Side-chain changes in a nanobody against a bacterial recombinase

A tryptophan on a helix of the target lies at the center of the site, surrounded by framework and loop residues of the starting nanobody. The target is a bacterial protein containing a resolvase/invertase-type recombinase catalytic domain.

Target sequence: MAAERAALFLATRLPTDPKEAKRRPHPESELADQEARLRELAARECYHVTRVFSEILPEFPEQRPGLKALRTAMWLREIDVILVPSPECLYRDPERLKAFLIEARTLGERVEFLEVPPLYAWVVKEYGWPREWSR

Starting binder: EVQLVESGGRLVRTGGSLRLSCAASGSTVNDLAIGWFRQAPGKEREVVALILPNGSYTWHADFVKGRFTISRDNAKNTVYLQMNSLKPEDTAVYYCAARGPGSRGIYWGQGTQVTVSS

Predicted starting complex, target first:
Amino acid sequence: MAAERAALFLATRLPTDPKEAKRRPHPESELADQEARLRELAARECYHVTRVFSEILPEFPEQRPGLKALRTAMWLREIDVILVPSPECLYRDPERLKAFLIEARTLGERVEFLEVPPLYAWVVKEYGWPREWSR
Amino acid sequence: EVQLVESGGRLVRTGGSLRLSCAASGSTVNDLAIGWFRQAPGKEREVVALILPNGSYTWHADFVKGRFTISRDNAKNTVYLQMNSLKPEDTAVYYCAARGPGSRGIYWGQGTQVTVSS
């Protein structure tokens, strides 16, 4: 049996004002919830989770060390599938998301999301990896 | 089998420019995903820039901030990394790597040393 190796990519943003900060869970709690939900998906799909990448981002991040590490793992063939809670964890800009999905597809890496908000639906449909290809 | 040979690494002063070359054999570079990576002493290898097959896309890491440009010359079967405004923190061994779409293999060059002095 050759279980596919999965990476989890988690990301949340710091609140931008005090009222939001009081209403939202701590960023660490949000990441923990994302990880738990992705591990449930991995278990259902019989994926072997071998890497976890996470980021807590300011509103306008200048550096993405977690994404850089993920790209390196993709190129080194350390993983077969990337599990992400939703597309904006990777990029909020649809053009950057599109470019990332093209990169992953070119390298033979599947990207799977728990949820795809309507803003990103067309990009994921057009440039994502169809599930029927992963059988 | 794809073979990659890097060249062009040398000592340069801060603010200088340098072009690295990655010459390929065994396959056409236009059919490959090619990346430049670097590894500084005591650090992990990190991706610097990528170029996808058929000229469809290039990507550059944020830390190079438009100072580095990856490009491909199909006639010479070579991928380049143009490095401008060099800083001491760019000092590293630079490697090129190649993958075909859905390829089982990754091919590495031997590395070329870039040293940027103050």
């Amino acid at each position: 049996m050759a279980a596919e190796r999965a990476a989890l990519f988690l990301a949340t943003r710091l609140p931008t004002d005090p009222k939001e900060a009081k209403r939202r869970p701590h960023p660490e709690s949000e990441l923990a919830d994302q990880e738990a939900r992705l591990r449930e998906l991995a278990a259902r799909e019989c994926y072997h989770v071998t890497r976890v990448f996470s980021e807590i981002l300011p509103e306008f991040p200048e550096q993405r060390p977690g994404l850089k590490a993920l790209r390196t793992a993709m190129w080194l063939r350390e993983i077969d599938v990337i599990l992400v809670p939703s597309p904006e964890c990777l990029y909020r800009d649809p053009e950057r998301l599109k470019a990332f999905l093209i990169e992953a597809r070119t390298l033979g890496e599947r990207v799977e999301f728990l949820e795809v908000p309507p803003l990103y639906a067309w990009v994921v449909k057009e440039y994502g990896w169809p599930r029927e290809w992963s059988r | 089998e794809v073979q990659l040979v890097e060249s062009g690494g040398r000592l340069v002063r801060t603010g200088g420019s340098l072009r690295l070359s990655c010459a390929a054999s065994g396959s056409t570079v236009n059919d490959l995903a090619i990346g430049w990576f670097r590894q500084a002493p005591g650090k992990e290898r990190e991706v610097v820039a990528l170029i996808l097959p058929n000229g469809s896309y290039t990507w550059h890491a944020d830390f190079v901030k438009g100072r580095f440009t990856i490009s491909r010359d199909n006639a010479k079967n070579t991928v380049y990394l143009q490095m401008n405004s060099l800083k001491p923190e760019d000092t590293a061994v630079y490697y090129c790597a190649a993958r075909g779409p859905g390829s089982r293999g990754i091919y590495w060059g031997q590395g070329t040393q870039v040293t940027v002095s103050s």

All structures here, and all gains, losses and ties, are computed rather than measured. Numbering is sequential along each chain, following no antibody scheme. Each variant changes the template, meaning the best binder so far.

Changing Ser56 to Asp in CDR2 and Gly100 to Arg in CDR3 increases predicted affinity. Position 56 makes no stable contact and position 100 only grazes target Thr106, before and after. Neighboring binder Pro101 now rests against Thr106, suggesting a better-seated loop, although neither change can be credited alone. Both enter the template.

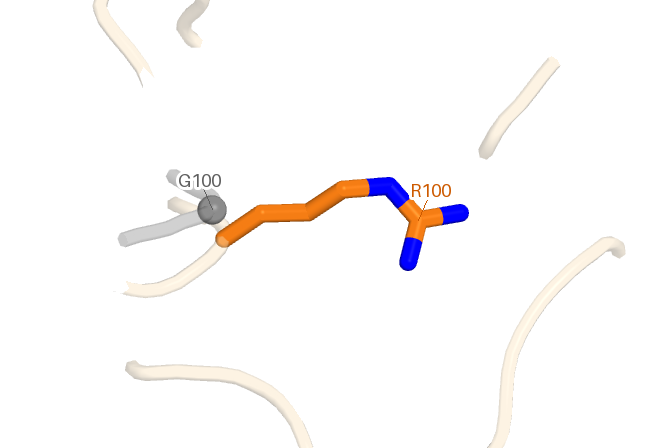
Gly100 to Arg, with the old residue gray and the new orange; target residues, blue in other close-ups, are too distant to draw. These views use one predicted model apiece and draw its polar contacts as dashes; some don't hold up in repeat predictions, and the text doesn't count them.

For Arg104 to Leu in CDR3, predicted binding stays about level. Leucine gives up a salt bridge to target Asp80 but removes a positive charge near target Arg5. It keeps the backbone hydrogen bond to target Arg77 and packs against that residue. These effects may cancel, and the template keeps arginine.

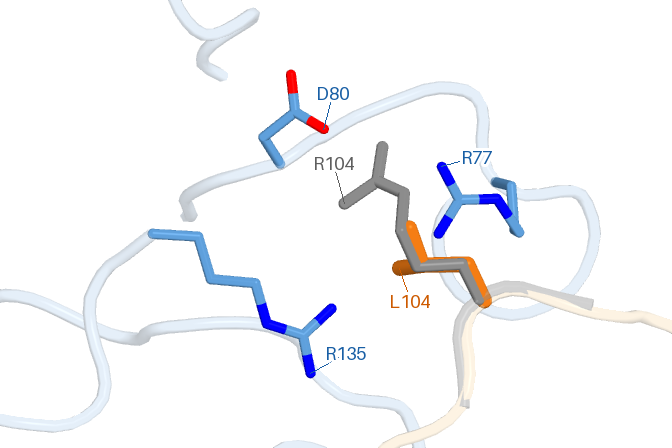
Arg104 to Leu, with target Arg77, Asp80 and Arg135.

The modelled effect of Gly102 to Met with Gly105 to Thr, both in CDR3, is favorable. Methionine preserves a backbone-to-backbone hydrogen bond with target Thr106, while its flexible, nonpolar side chain reaches target Gly108 and Trp129. Position 105 still has no lasting contact, but binder Ile106 now meets target Leu76 and Arg77. The wider packing plausibly explains the gain, and both changes are carried forward.

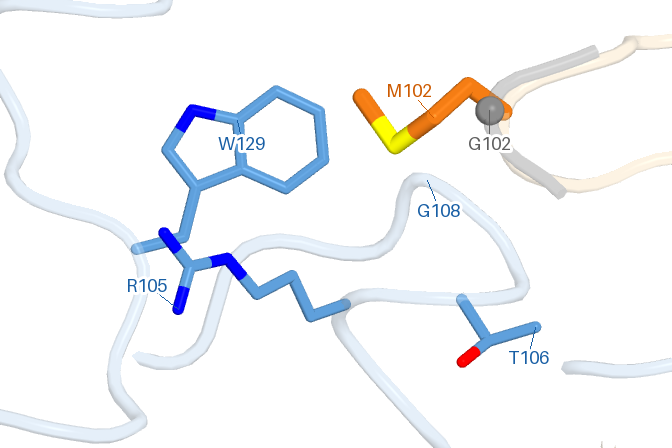
Gly102 to Met, with target Arg105, Thr106, Gly108 and Trp129.

Ala33 to Leu in CDR1 with Pro53 to Asn in CDR2 is predicted to yield a much looser binder. Leucine stays on target Trp75 and adds Thr106, which asparagine, unlike proline, hardly reaches. Binder Leu52 leaves target Ile102, and binder Tyr57 loses its hydrogen bond to target Lys98. Added bulk or lost proline rigidity may displace CDR2. Neither change is kept.

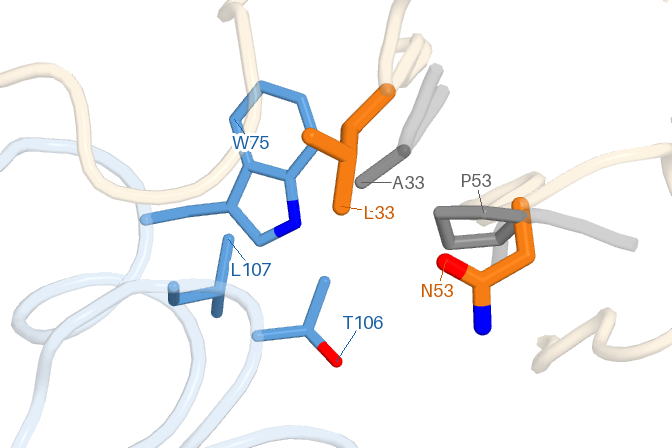
Ala33 to Leu and Pro53 to Asn, with target Trp75, Thr106 and Leu107.

The variant combining Ile34 to Tyr in CDR1 and Arg99 to Trp in CDR3 shows a large loss in computed affinity. In the template, Ile34 skims target Trp75, while Arg99 hydrogen-bonds to the target backbone at Met74, Trp75 and Leu107. The variant cannot be placed reliably, so crowding by the new rings is only a conjecture. The template stands.

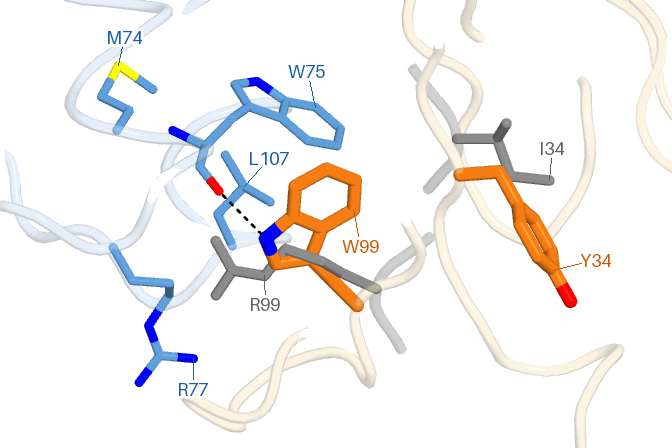
Arg99 to Trp and Ile34 to Tyr, with target Met74, Trp75, Arg77 and Leu107.

After Leu50 to Ile and Leu52 to Pro in CDR2, predicted affinity decreases sharply. Position 50 stays against target Trp75, but proline loses the contacts Leu52 makes with target Ile102 and Glu103. Binder Val47 and Ile106 also lose packing, so proline's short reach and constrained backbone may unsettle more than one loop. The pair is dropped.

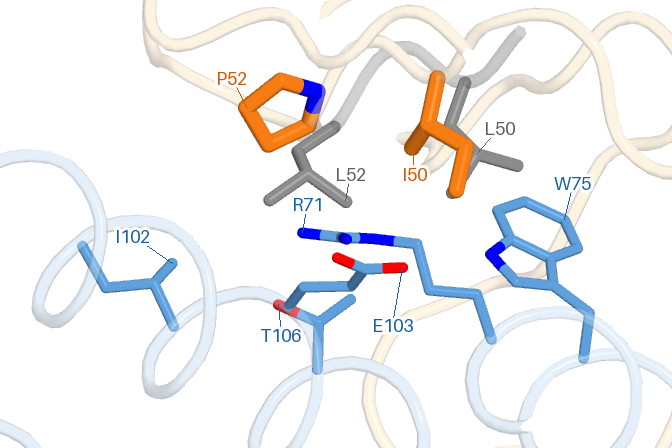
Leu50 to Ile and Leu52 to Pro, with target Trp75, Ile102 and Glu103.

For Tyr57 to Gln in CDR2, computed binding moves in neither direction. Glutamine still lies against target Ala99 but loses target Ile102, and it trades the hydrogen bond to target Lys98 for one to the backbone of target Ala99. One polar contact apparently substitutes for another. Tyrosine stays.

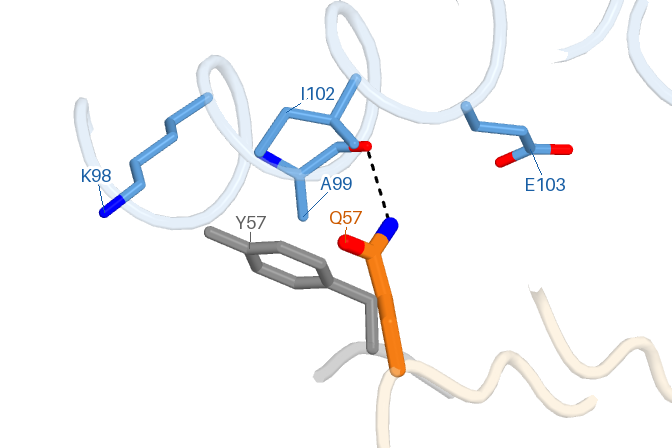
Tyr57 to Gln, with target Lys98, Ala99, Ile102 and Glu103.

The predicted effect of Thr105 to Pro in CDR3 is neutral. Threonine has no stable partner, and proline only brushes target Arg77. Several contacts elsewhere lapse, including that of binder Met102 with target Gly108, and the contacts do not explain why this costs so little. The template is unchanged.

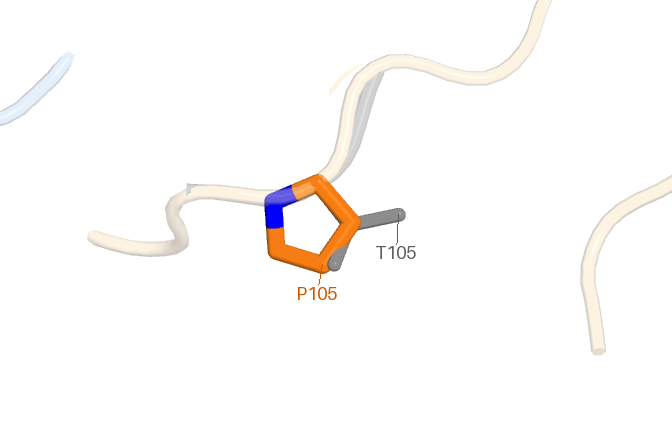
Thr105 to Pro, with no target residue near enough to draw.

Trp59 to Arg in CDR2 with Arg104 to Lys in CDR3 yields a far weaker binder in the model. Tryptophan lies against target Arg71. Its replacement adds a salt bridge to target Glu103, a hydrogen bond to Tyr91 and further packing, but puts a positive charge beside Arg71. Lys104 still packs against target Arg77. Repulsion and loss of the aromatic face may outweigh the new contacts, though the changes are not separated here. Neither is adopted.

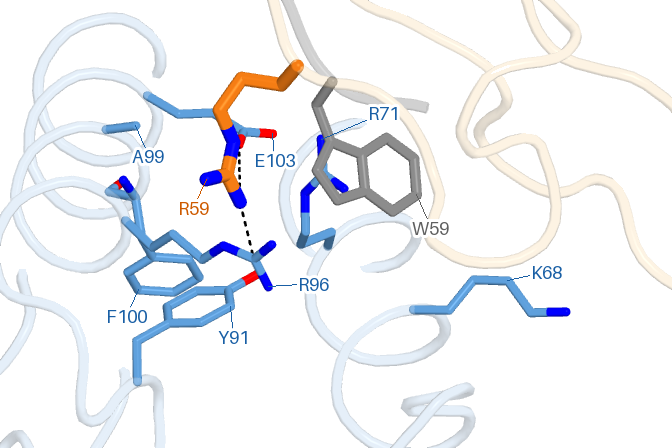
Trp59 to Arg, with target Arg71, Tyr91, Ala99, Phe100 and Glu103.

The CDR3 variant with Arg99 to Lys and Ile106 to Met shows a large loss in predicted affinity. Lysine keeps the hydrogen bond to the target backbone at Leu107, loses those at Met74 and Trp75, and remains near positively charged target Arg77. Methionine contacts target Trp75 instead of Leu76 and Arg77. A poorly compensated charge or the shifted packing could be responsible. Both changes are discarded.

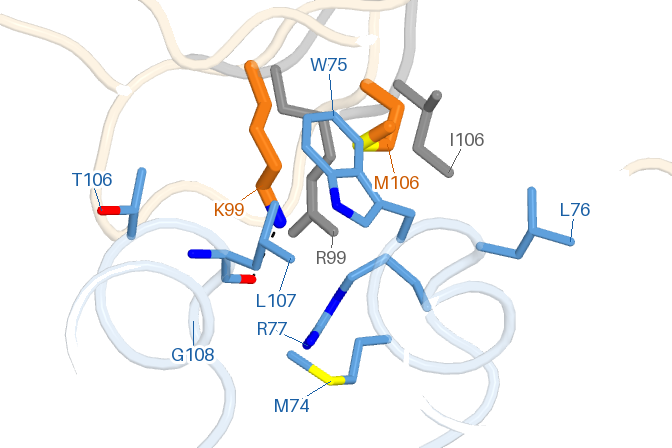
Arg99 to Lys and Ile106 to Met, with target Met74, Trp75, Leu76, Arg77 and Leu107.

Following Val29 to Ile in CDR1 and Arg104 to Lys in CDR3, expected affinity is maintained. Position 29 has no steady contact in either form, and lysine lies against target Arg77 as arginine does. This tolerance points to Trp59 to Arg as the likelier cause of the earlier loss with Lys104. The template stays as it is.

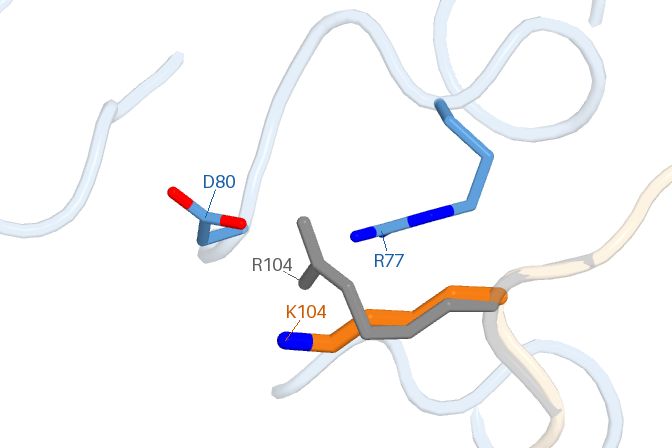
Arg104 to Lys, with target Arg77 and Asp80.

With Arg99 to Ala alone in CDR3, predicted binding moves upward. Alanine surrenders the hydrogen bonds to the target backbone but still touches target Trp75, and the like charge beside target Arg77 disappears. Binder Ala97, Leu50 and Leu52 gain packing against target Trp75, Glu103 and Ala99, respectively. A small, neutral residue seems to let the surfaces settle together. This variant becomes the template.

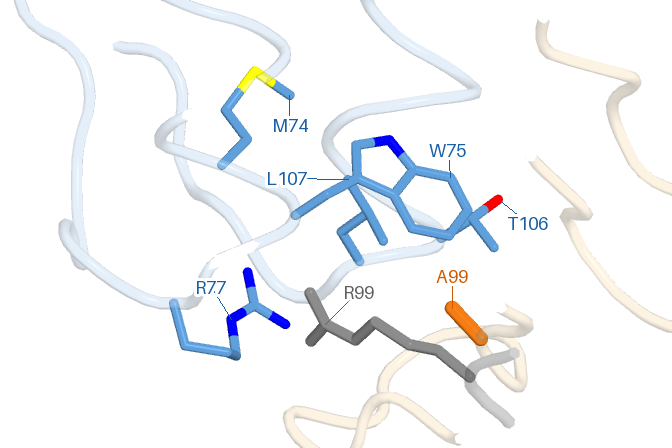
Arg99 to Ala, with target Met74, Trp75, Arg77 and Leu107.

The computed effect of Trp59 to Asp in CDR2 with Ala98 to Val in CDR3 is strongly detrimental. Aspartate replaces packing against target Arg71 with a salt bridge, while position 98 remains at the fringe of target Trp75. Variants with either charge at position 59 fare badly, suggesting that the broad ring matters, although valine may contribute. Neither change is retained.

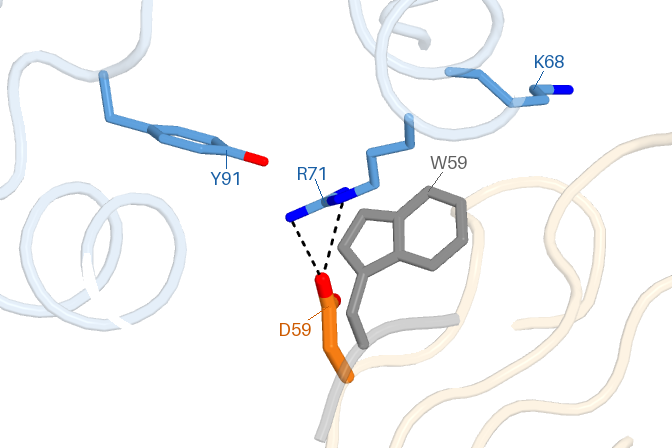
Trp59 to Asp, with target Lys68, Arg71 and Tyr91.

Ala99 to Val with Arg104 to Ile, both in CDR3, is expected to yield a much looser binder. In this template, Ala99 sits against target Trp75, and Arg104 forms salt bridges with target Asp80 and Glu109 and hydrogen bonds to the target backbone at Ile79 and Gly108. Isoleucine cannot supply these bonds, and branched valine may crowd Trp75, but no dependable complex emerges to confirm either explanation. The template stands.

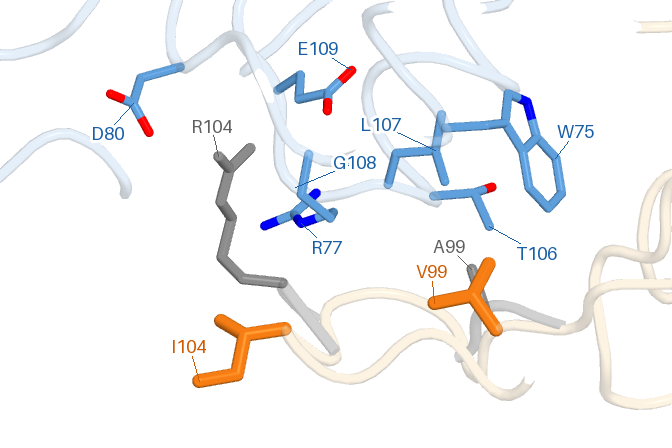
Arg104 to Ile and Ala99 to Val, with target Trp75, Arg77, Asp80 and Glu109.

The Ser103 to Tyr variant in CDR3 shows essentially no change in predicted affinity. Both residues only skirt target Arg77, Thr106 and Leu107, so the ring appears to add little. Binder Ala99 gains contact with target Leu107, while binder Arg104 loses its bond to target Ile79. Serine is kept.

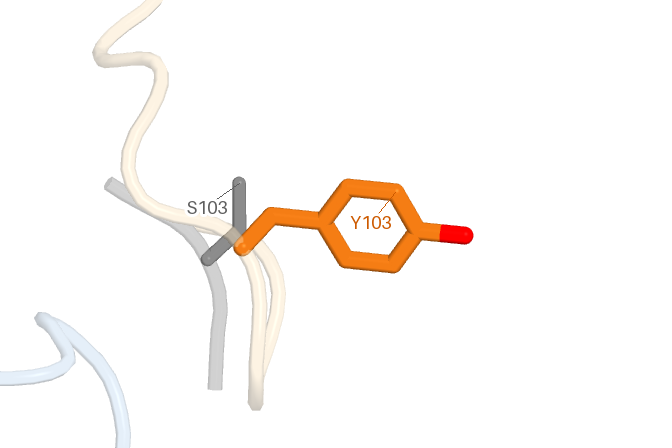
Ser103 to Tyr, with no target residue within drawing distance.

The best design overall carries Ser56 to Asp, Arg99 to Ala, Gly100 to Arg, Gly102 to Met and Gly105 to Thr, and is predicted to bind far better than the starting nanobody.

Final binder: EVQLVESGGRLVRTGGSLRLSCAASGSTVNDLAIGWFRQAPGKEREVVALILPNGDYTWHADFVKGRFTISRDNAKNTVYLQMNSLKPEDTAVYYCAAARPMSRTIYWGQGTQVTVSS

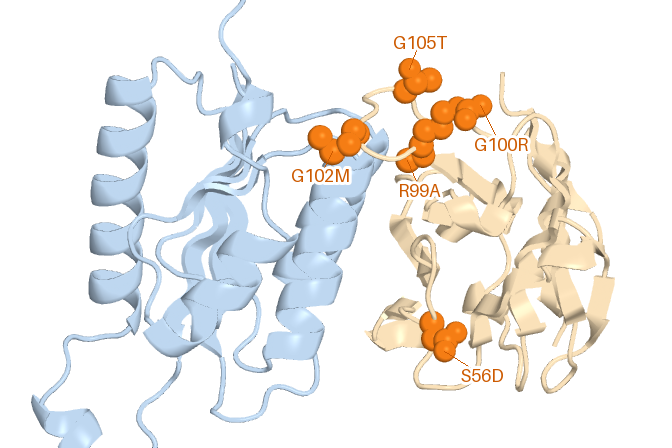
The final complex, with the target pale blue, the binder pale orange and side chains that differ from the start as orange spheres.

The predictions favor a nonpolar cradle for target Trp75, built from binder Phe37, Leu50, Ile106 and small alanines at 33, 97 and 99. In CDR2, they favor keeping Leu52 against target Ile102 and Glu103, Pro53 against target Thr106, and aromatic Trp59 against target Arg71. In CDR3, the preferred design extends Met102 to target Trp129 and holds basic Arg104 near target Asp80 and Glu109, although leucine and lysine are tolerated at 104 while the binder still has Arg99. Binder positions 57, 103 and 105 accept the alternatives tried.

The predictions argue against bulk or positive charge at binder position 99. On the less certain evidence of paired changes, they also disfavor a larger residue at 33, proline at 52 and either charge at 59, even when that charge brings a new salt bridge.